Tuning a nanobody against ribosome-binding factor A

The target was ribosome-binding factor A from the Cyanobacteriota/Melainabacteria group, and the binder was a 125-residue nanobody. All structures here were predicted, and every gain or loss in binding was a computer's estimate rather than a measurement. Residues are numbered sequentially along each chain, not by an antibody scheme.

Target sequence: MSRTERIAELIKKEVSMIIRERVSDPRIGFVSLTDVDVPPDLKTAKIFFSVLGDETVKKNTIKGLKSATPFIRGELAHKLEIRFVPKIFFVYDKSLERGSNVLSIMNKIESEKN

Starting nanobody: QVQLQESGGGLVQAGGSLRLSCAASGRTFSIVQMGWFRQAPGKEREFVATIKWNGDSTYYTDSVKGRFTISRDNAKNTVYLQMNSLKPDDTAVYYCAAQVRPEDEDDGKLKAAYWGQGTQVTVSS

Computed backbone of the complex, before any changes:
Amino acid sequence: MSRTERIAELIKKEVSMIIRERVSDPRIGFVSLTDVDVPPDLKTAKIFFSVLGDETVKKNTIKGLKSATPFIRGELAHKLEIRFVPKIFFVYDKSLERGSNVLSIMNKIESEKN
Amino acid sequence: QVQLQESGGGLVQAGGSLRLSCAASGRTFSIVQMGWFRQAPGKEREFVATIKWNGDSTYYTDSVKGRFTISRDNAKNTVYLQMNSLKPDDTAVYYCAAQVRPEDEDDGKLKAAYWGQGTQVTVSS
């Protein structure tokens, strides 16, 4: 496992714990972190997430996570005990929606052949 | 590891009320958030309401604000949904969902949520 991969997995684990244990913002729904992307320079981290619910829940969760980002980064710094913590960004994981759309399209094609 | 059991569903006339309950049981765990989702026939499961353990913050989908109230009893690991002024559009299977503290997960992996089996709510006109 590369250095960036180890850091990404650690961030995914620790940020998941921080969101569940320390963040009380009601706009943040049932969030799951799906992936963390850390470039080789280690200065930033893109934290991909999904959330259970509809478009309104998605929009409110995005707002809540953006508002909580400074707090989450501070908590991450304390847990990691490092001098330098990446700047973090929460990104909604659209890939799960696209996967669902692909299955819908495939089902439609099959029924049209019949 | 964590089992959720809903109760309190049934048939009620429009304008009526129902109170749903969801009890969490299982091995040692601590709830951090519980909520209610619902699914009408032929539709996707949609969010209804949630309550956070830390600070008792609540949040509701717009269509139920002012009519539904989520609450909890921490000693019983139970969440409630008081549903007033029910409308036929509220007809659905209502599912309870819960998230627990990460260190309380069975195999150390975080689950997106634990789910109950659902309870049917039918509102007739």

The starting design laid CDR3 against the target's helix from Ser16 to Glu21, with Gln99, Pro102, Glu105 and Leu110 gathered around the target's Arg20. The nanobody's Gln33, Phe37, Ala97, Gln99 and Ala113 surrounded the target's Phe30. CDR2 met the loop from Ser24 to Ile28, while framework residues reached the target's Leu52 and Val57.

Each step changed the nanobody and compared the result with the incumbent, the best design up to that point.

Step 1. Gln99Leu/Pro102Tyr, both in CDR3, was predicted to be strongly deleterious. Gln99 had rested against the target's Arg20 and Phe30 and hydrogen-bonded to the backbone of Val31, while Pro102 had lain on Met17, Arg20 and Glu21. The variant had no reliable docked position. Leucine cannot make that side-chain bond and tyrosine is much bulkier than proline, so either could have been responsible.

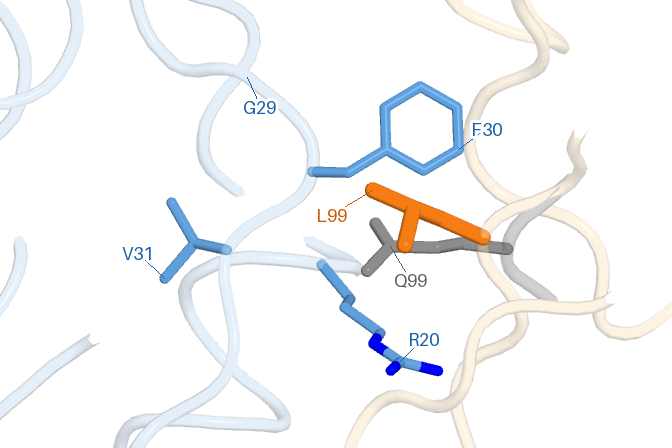
Gln99Leu overlaid on the earlier pose near target Arg20, Phe30 and Val31, with the old side chain gray, the new one orange and target residues blue. These views use one predicted model apiece and draw its polar contacts as dashes; only those that persist from model to model count as bonds in the text.

Step 2. Glu105Ser in CDR3 was predicted to be beneficial and became the incumbent. It gave up a salt bridge with the target's Arg20, and the serine only grazed Lys13. Elsewhere, the nanobody's Asn54 gained a hydrogen bond to the target's Arg22 backbone, Pro102 traded Glu21 for Ser16, and Lys111 lost its backbone bond to Arg20. The loop may have settled more comfortably, though these contacts offered no clear explanation.

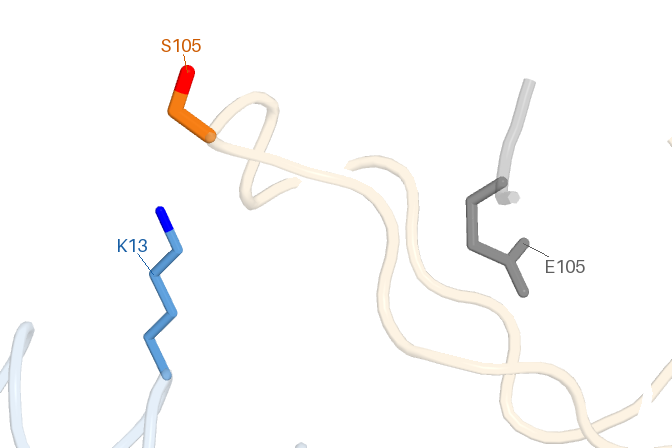
Glu105Ser near target Lys13, with the old binder overlaid on the new pose.

Step 3. For Pro102Met, the prediction was strongly deleterious. The proline had sat against the target's Ser16 and Met17, and with methionine no dependable complex emerged. Proline's ring restrains the backbone, so it may have held CDR3 in a shape that a flexible side chain could not maintain.

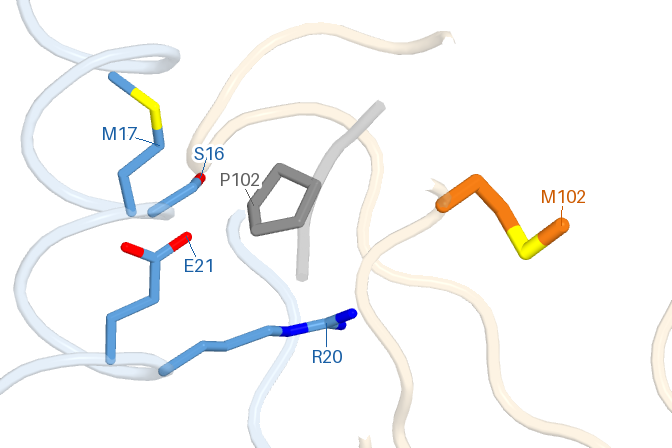
Pro102Met overlaid on the earlier pose beside target Ser16, Met17, Arg20 and Glu21.

Step 4. Ala97Phe/Pro102Ile was predicted to be highly deleterious. Ala97, at the base of CDR3, had touched the target's Phe30, and Pro102 had met Ser16 and Met17. The variant could not be placed with confidence. Crowding at Phe30 and a loosened loop were both plausible causes.

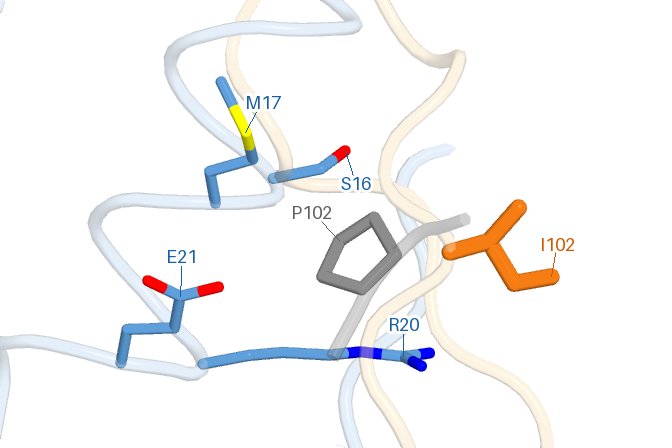
Pro102Ile overlaid on the earlier pose, with target Ser16, Met17, Arg20 and Glu21.

Step 5. Lys52Ile in CDR2 was also predicted to be strongly deleterious. The lysine had lain along the target's Ser24 and donated a hydrogen bond to the backbone of Ile28. Isoleucine is shorter and has no side-chain donor, which may explain why the docking became uncertain.

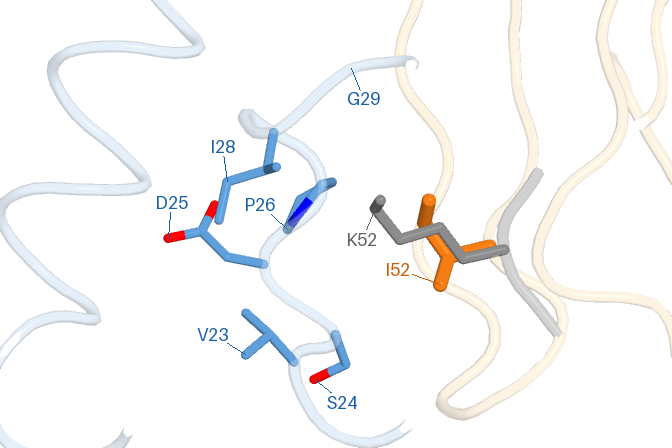
Lys52Ile overlaid on the earlier pose at the target loop containing Ser24 and Ile28.

Step 6. Ala97Met came out as severely deleterious in the prediction. Alanine's methyl group had contacted the target's Phe30, whereas methionine yielded no trustworthy pose. Both residues are hydrophobic, so the likely problem was size: several nanobody side chains already shared the space around that ring.

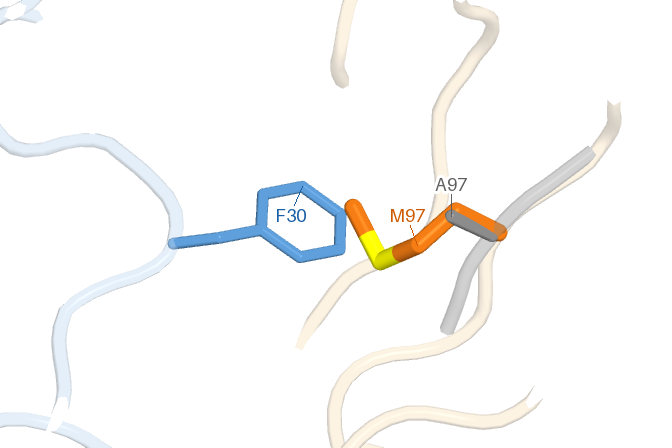
Ala97Met overlaid on the earlier pose next to target Phe30.

Step 7. The CDR3 pair Pro102Tyr/Leu110Tyr was predicted to be strongly deleterious. Pro102 had covered the target's Ser16 and Met17, and Leu110 had leaned on Arg20. With large rings at both sites, no convincing complex formed. Losing the proline could have been enough, so this said little about tyrosine at 110.

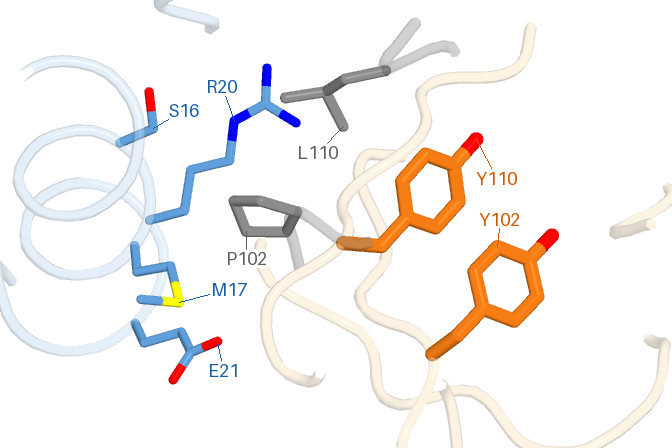
Pro102Tyr/Leu110Tyr overlaid on the earlier pose along target Ser16, Met17, Arg20 and Glu21.

Step 8. A strongly deleterious effect was predicted for Gln99Val. Glutamine had spanned the target's Arg20 and Phe30 and bonded to the Val31 backbone, while valine left the binding position unresolved. A short, branched, nonpolar side chain probably lacked both the reach and the chemistry to engage that strand.

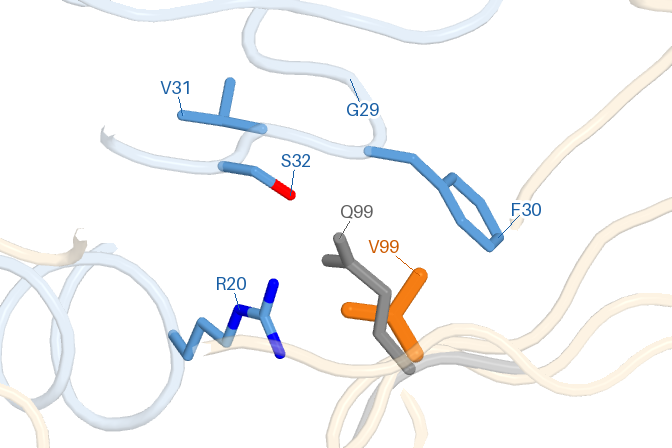
Gln99Val overlaid on the earlier pose near target Arg20, Phe30 and Val31.

Step 9. Leu110Val was predicted to be neutral, and the incumbent stayed. Leucine had pressed against the target's Arg20, which the shorter valine only brushed. Close packing there was apparently dispensable, at least with a branched hydrophobic residue still in place.

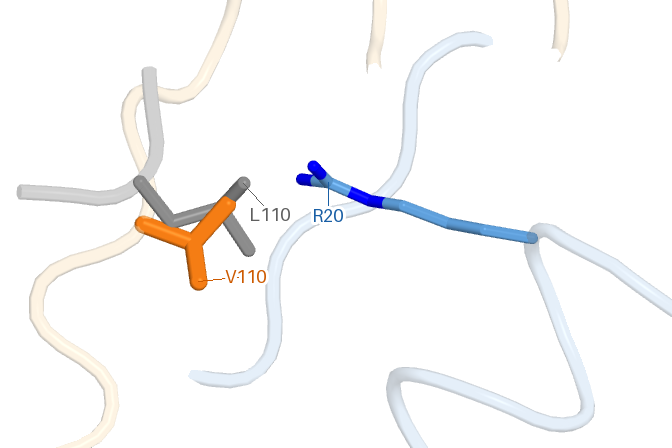
Leu110Val beside target Arg20.

Step 10. Met34Trp/Asp107Gln was predicted to be beneficial, and both changes were carried forward. In CDR1, residue 34 barely reached the target's Phe30 before or after. In CDR3, Asp107 had been close to the like-charged Glu9 of the target, whereas glutamine made no lasting contact. The nanobody's Lys111 regained its backbone bond to Arg20, and Asn54 lost its bond to Arg22. Relief of charge repulsion was a plausible contributor, as was altered packing within the nanobody, but neither change was tested alone.

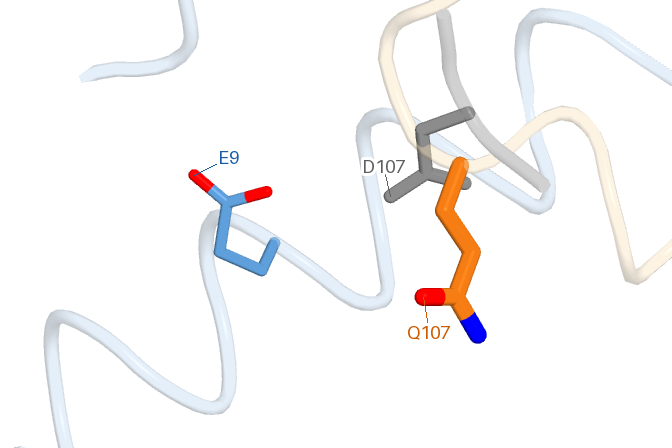
Asp107Gln with target Glu9.

Step 11. Against this new incumbent, Lys52Arg/Lys111Gly was predicted to be strongly deleterious. Lys52 had engaged the target's Ser24 and Ile28, and Lys111 in CDR3 had bonded to Arg20 through its own backbone. No reliable pose remained. Glycine keeps those backbone atoms but may have made the loop too mobile, or arginine may have fitted poorly.

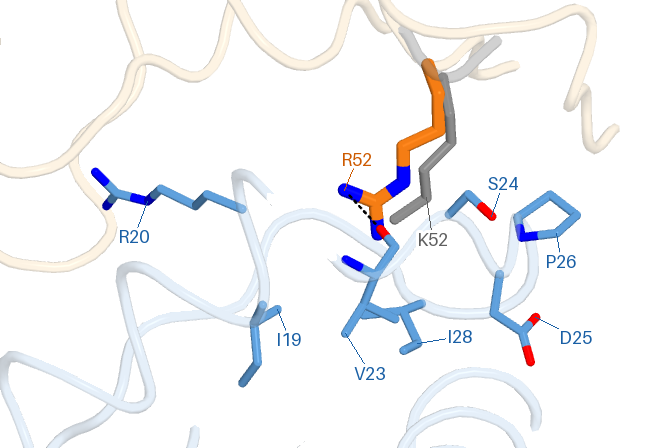
Lys52Arg among target Ile19, Val23, Ser24 and Ile28.

Step 12. The prediction for Tyr59Glu/Leu110Phe was highly deleterious. Tyr59 in CDR2 had rested on the target's Pro26 and hydrogen-bonded to Asn60, while Leu110 had met Arg20. The variant found no credible placement. Glutamate lacks the flat ring that suits a proline surface, though extra bulk at 110 could also have mattered.

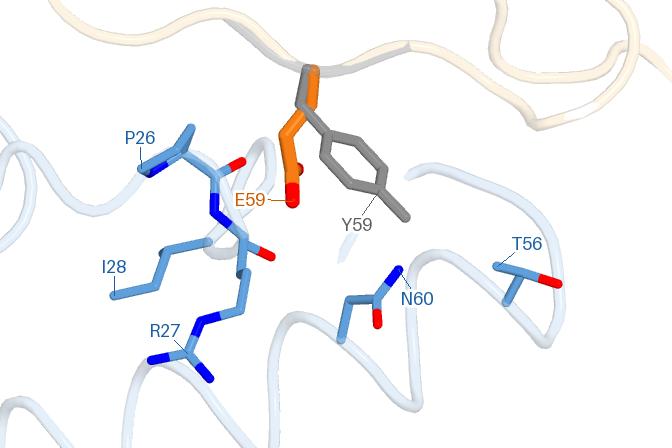
Tyr59Glu overlaid on the earlier pose near target Pro26 and Asn60.

Step 13. Ala98Ile in CDR3 was predicted to be strongly deleterious. Both side chains only skimmed the target's Phe30, but the nanobody's Leu110 and Lys111 lost their contacts with Arg20, while Trp53 gained a hydrogen bond to that residue's backbone. Added bulk at the base of CDR3 may have displaced the rest of the loop.

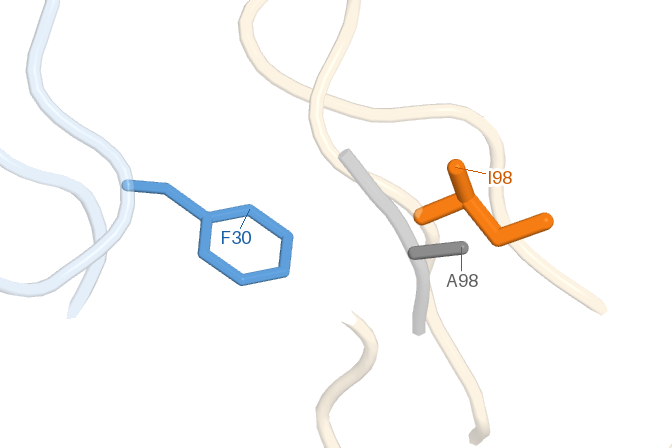
Ala98Ile near target Phe30.

Step 14. Leu110Gly was predicted to be severely deleterious. Packing against the target's Arg20 dwindled to a slight touch, and the nanobody shifted on the target. Valine had weakened the same contact without penalty, so the likelier cause was glycine's flexibility or the loss of a side chain supporting the loop.

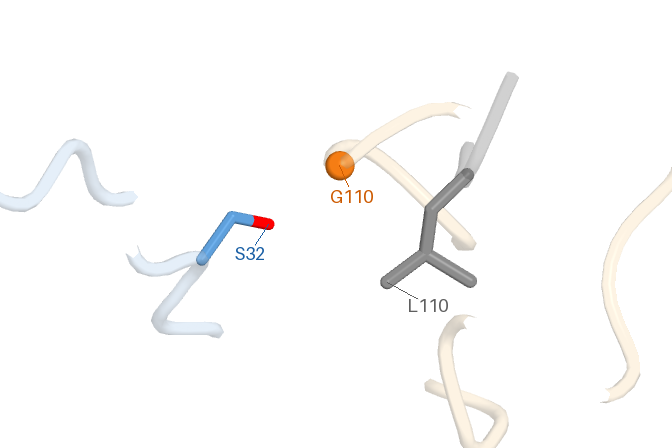
Leu110Gly near target Ser32, with the old binder overlaid on the new pose.

Step 15. Lys52Arg/Val100Ala had a strongly deleterious predicted effect. Arginine kept the contacts with the target's Ser24 and Ile28 and added hydrogen bonds to the backbones of Ile19 and Val23. Alanine in CDR3 preserved valine's backbone bond to Arg20. The contacts therefore did not explain the loss, and neither change could be singled out.

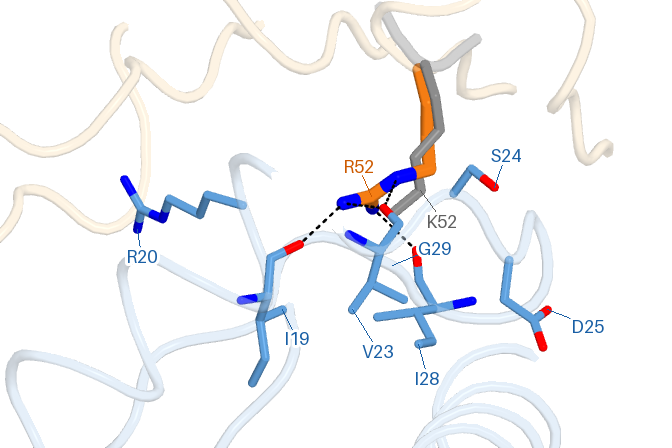
Lys52Arg with target Ile19, Val23, Ser24 and Ile28.

Step 16. Gly35Tyr in CDR1 was predicted to be strongly deleterious. Glycine had lain just within reach of the target's Phe30, and tyrosine produced no dependable complex. The absence of a side chain probably left room that the target's ring needed.

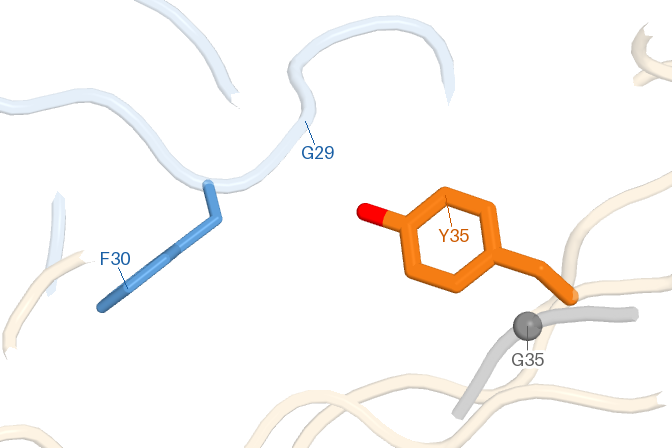
Gly35Tyr beside target Gly29 and Phe30.

Step 17. On its own, Gln99Leu was predicted to be highly deleterious. The contacts with the target's Arg20, Phe30 and Val31 gave way to uncertain docking. Leucine is close to glutamine in size, so this result, together with valine's, pointed to the amide's hydrogen bond as the important feature.

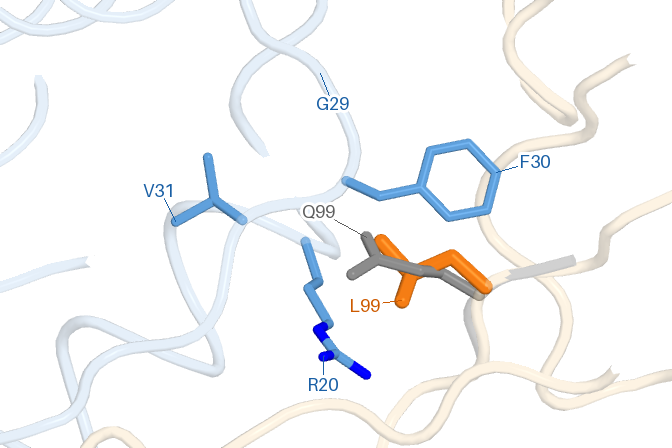
Gln99Leu overlaid on the earlier pose at target Arg20, Phe30 and Val31.

Step 18. Gly35Glu/Arg101Leu was predicted to be strongly deleterious. Gly35 had bordered the target's Phe30, and Arg101 in CDR3 had lain against Glu21. The variant had no convincing pose. Glutamate may have crowded the ring, as tyrosine seemed to, while leucine removed a positive charge beside an acidic residue.

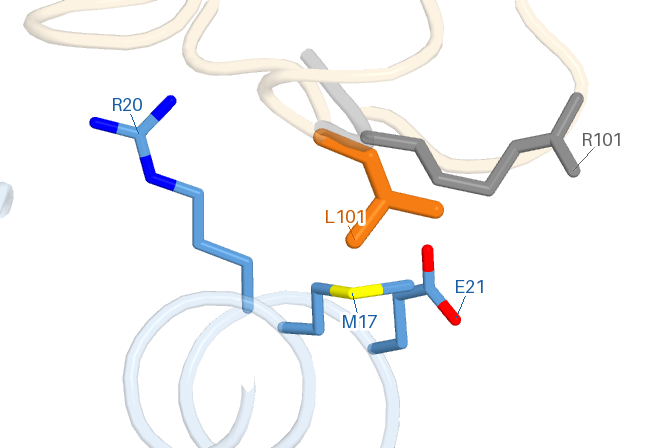
Arg101Leu overlaid on the earlier pose near target Met17, Arg20 and Glu21.

Step 19. For Ala98Leu/Gly108Ser, both in CDR3, the predicted outcome was strongly deleterious. Residue 98 still only grazed the target's Phe30, and residue 108 had no steady target contact in either form. The nanobody's Gln33 gained a hydrogen bond to the target's Gly29 backbone. These contacts did not account for the result, although bulk at 98 was a suspect after step 13.

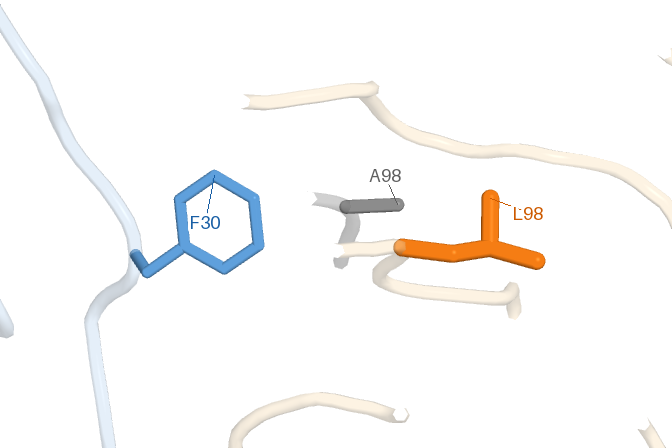
Ala98Leu next to target Phe30.

The best design was the one from step 10, carrying Met34Trp/Glu105Ser/Asp107Gln. It was predicted to bind far better than the start, with a confidently modelled interface.

Final nanobody: QVQLQESGGGLVQAGGSLRLSCAASGRTFSIVQWGWFRQAPGKEREFVATIKWNGDSTYYTDSVKGRFTISRDNAKNTVYLQMNSLKPDDTAVYYCAAQVRPEDSDQGKLKAAYWGQGTQVTVSS

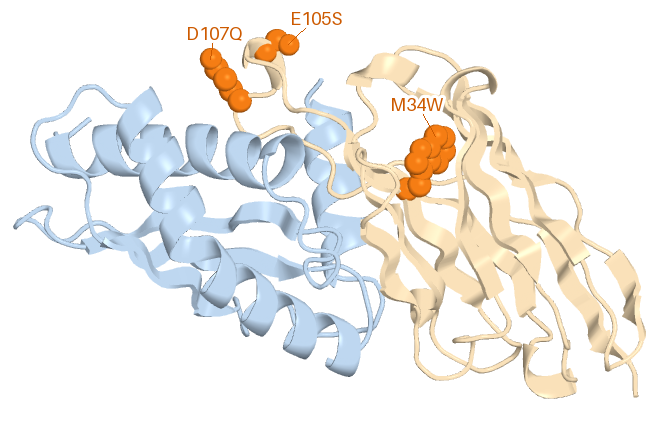
The final complex, with the target pale blue, the nanobody pale orange and side chains that differ from the start as orange spheres.

For this target, the predictions favored a binder built around Arg20, Phe30 and the loop between them. The nanobody's Gln99 linked these sites and seemed to need its polar amide for the target's Val31 backbone. Lys52 supplied a long hydrogen-bond donor to the target's Ile28, and Pro102 a rigid contact with the helix. Tyr59 on the target's Pro26 and Asn60, and Arg101 beside Glu21, also belonged to the interface, though neither was changed alone. Position 110 accepted leucine or valine, but not glycine.

Near the target's Phe30, the predictions favored keeping Gly35, Ala97 and Ala98 small, and they argued against hydrophobic replacements for Lys52, Gln99 or Pro102. Both gains involved removing an acidic residue from CDR3, once together with Trp34. That was no general rule against acids, since the nanobody's Asp104 formed a salt bridge with the target's Lys13 in the final model. The favored design kept its tightly fitted center and changed only residues at the margins of the interface.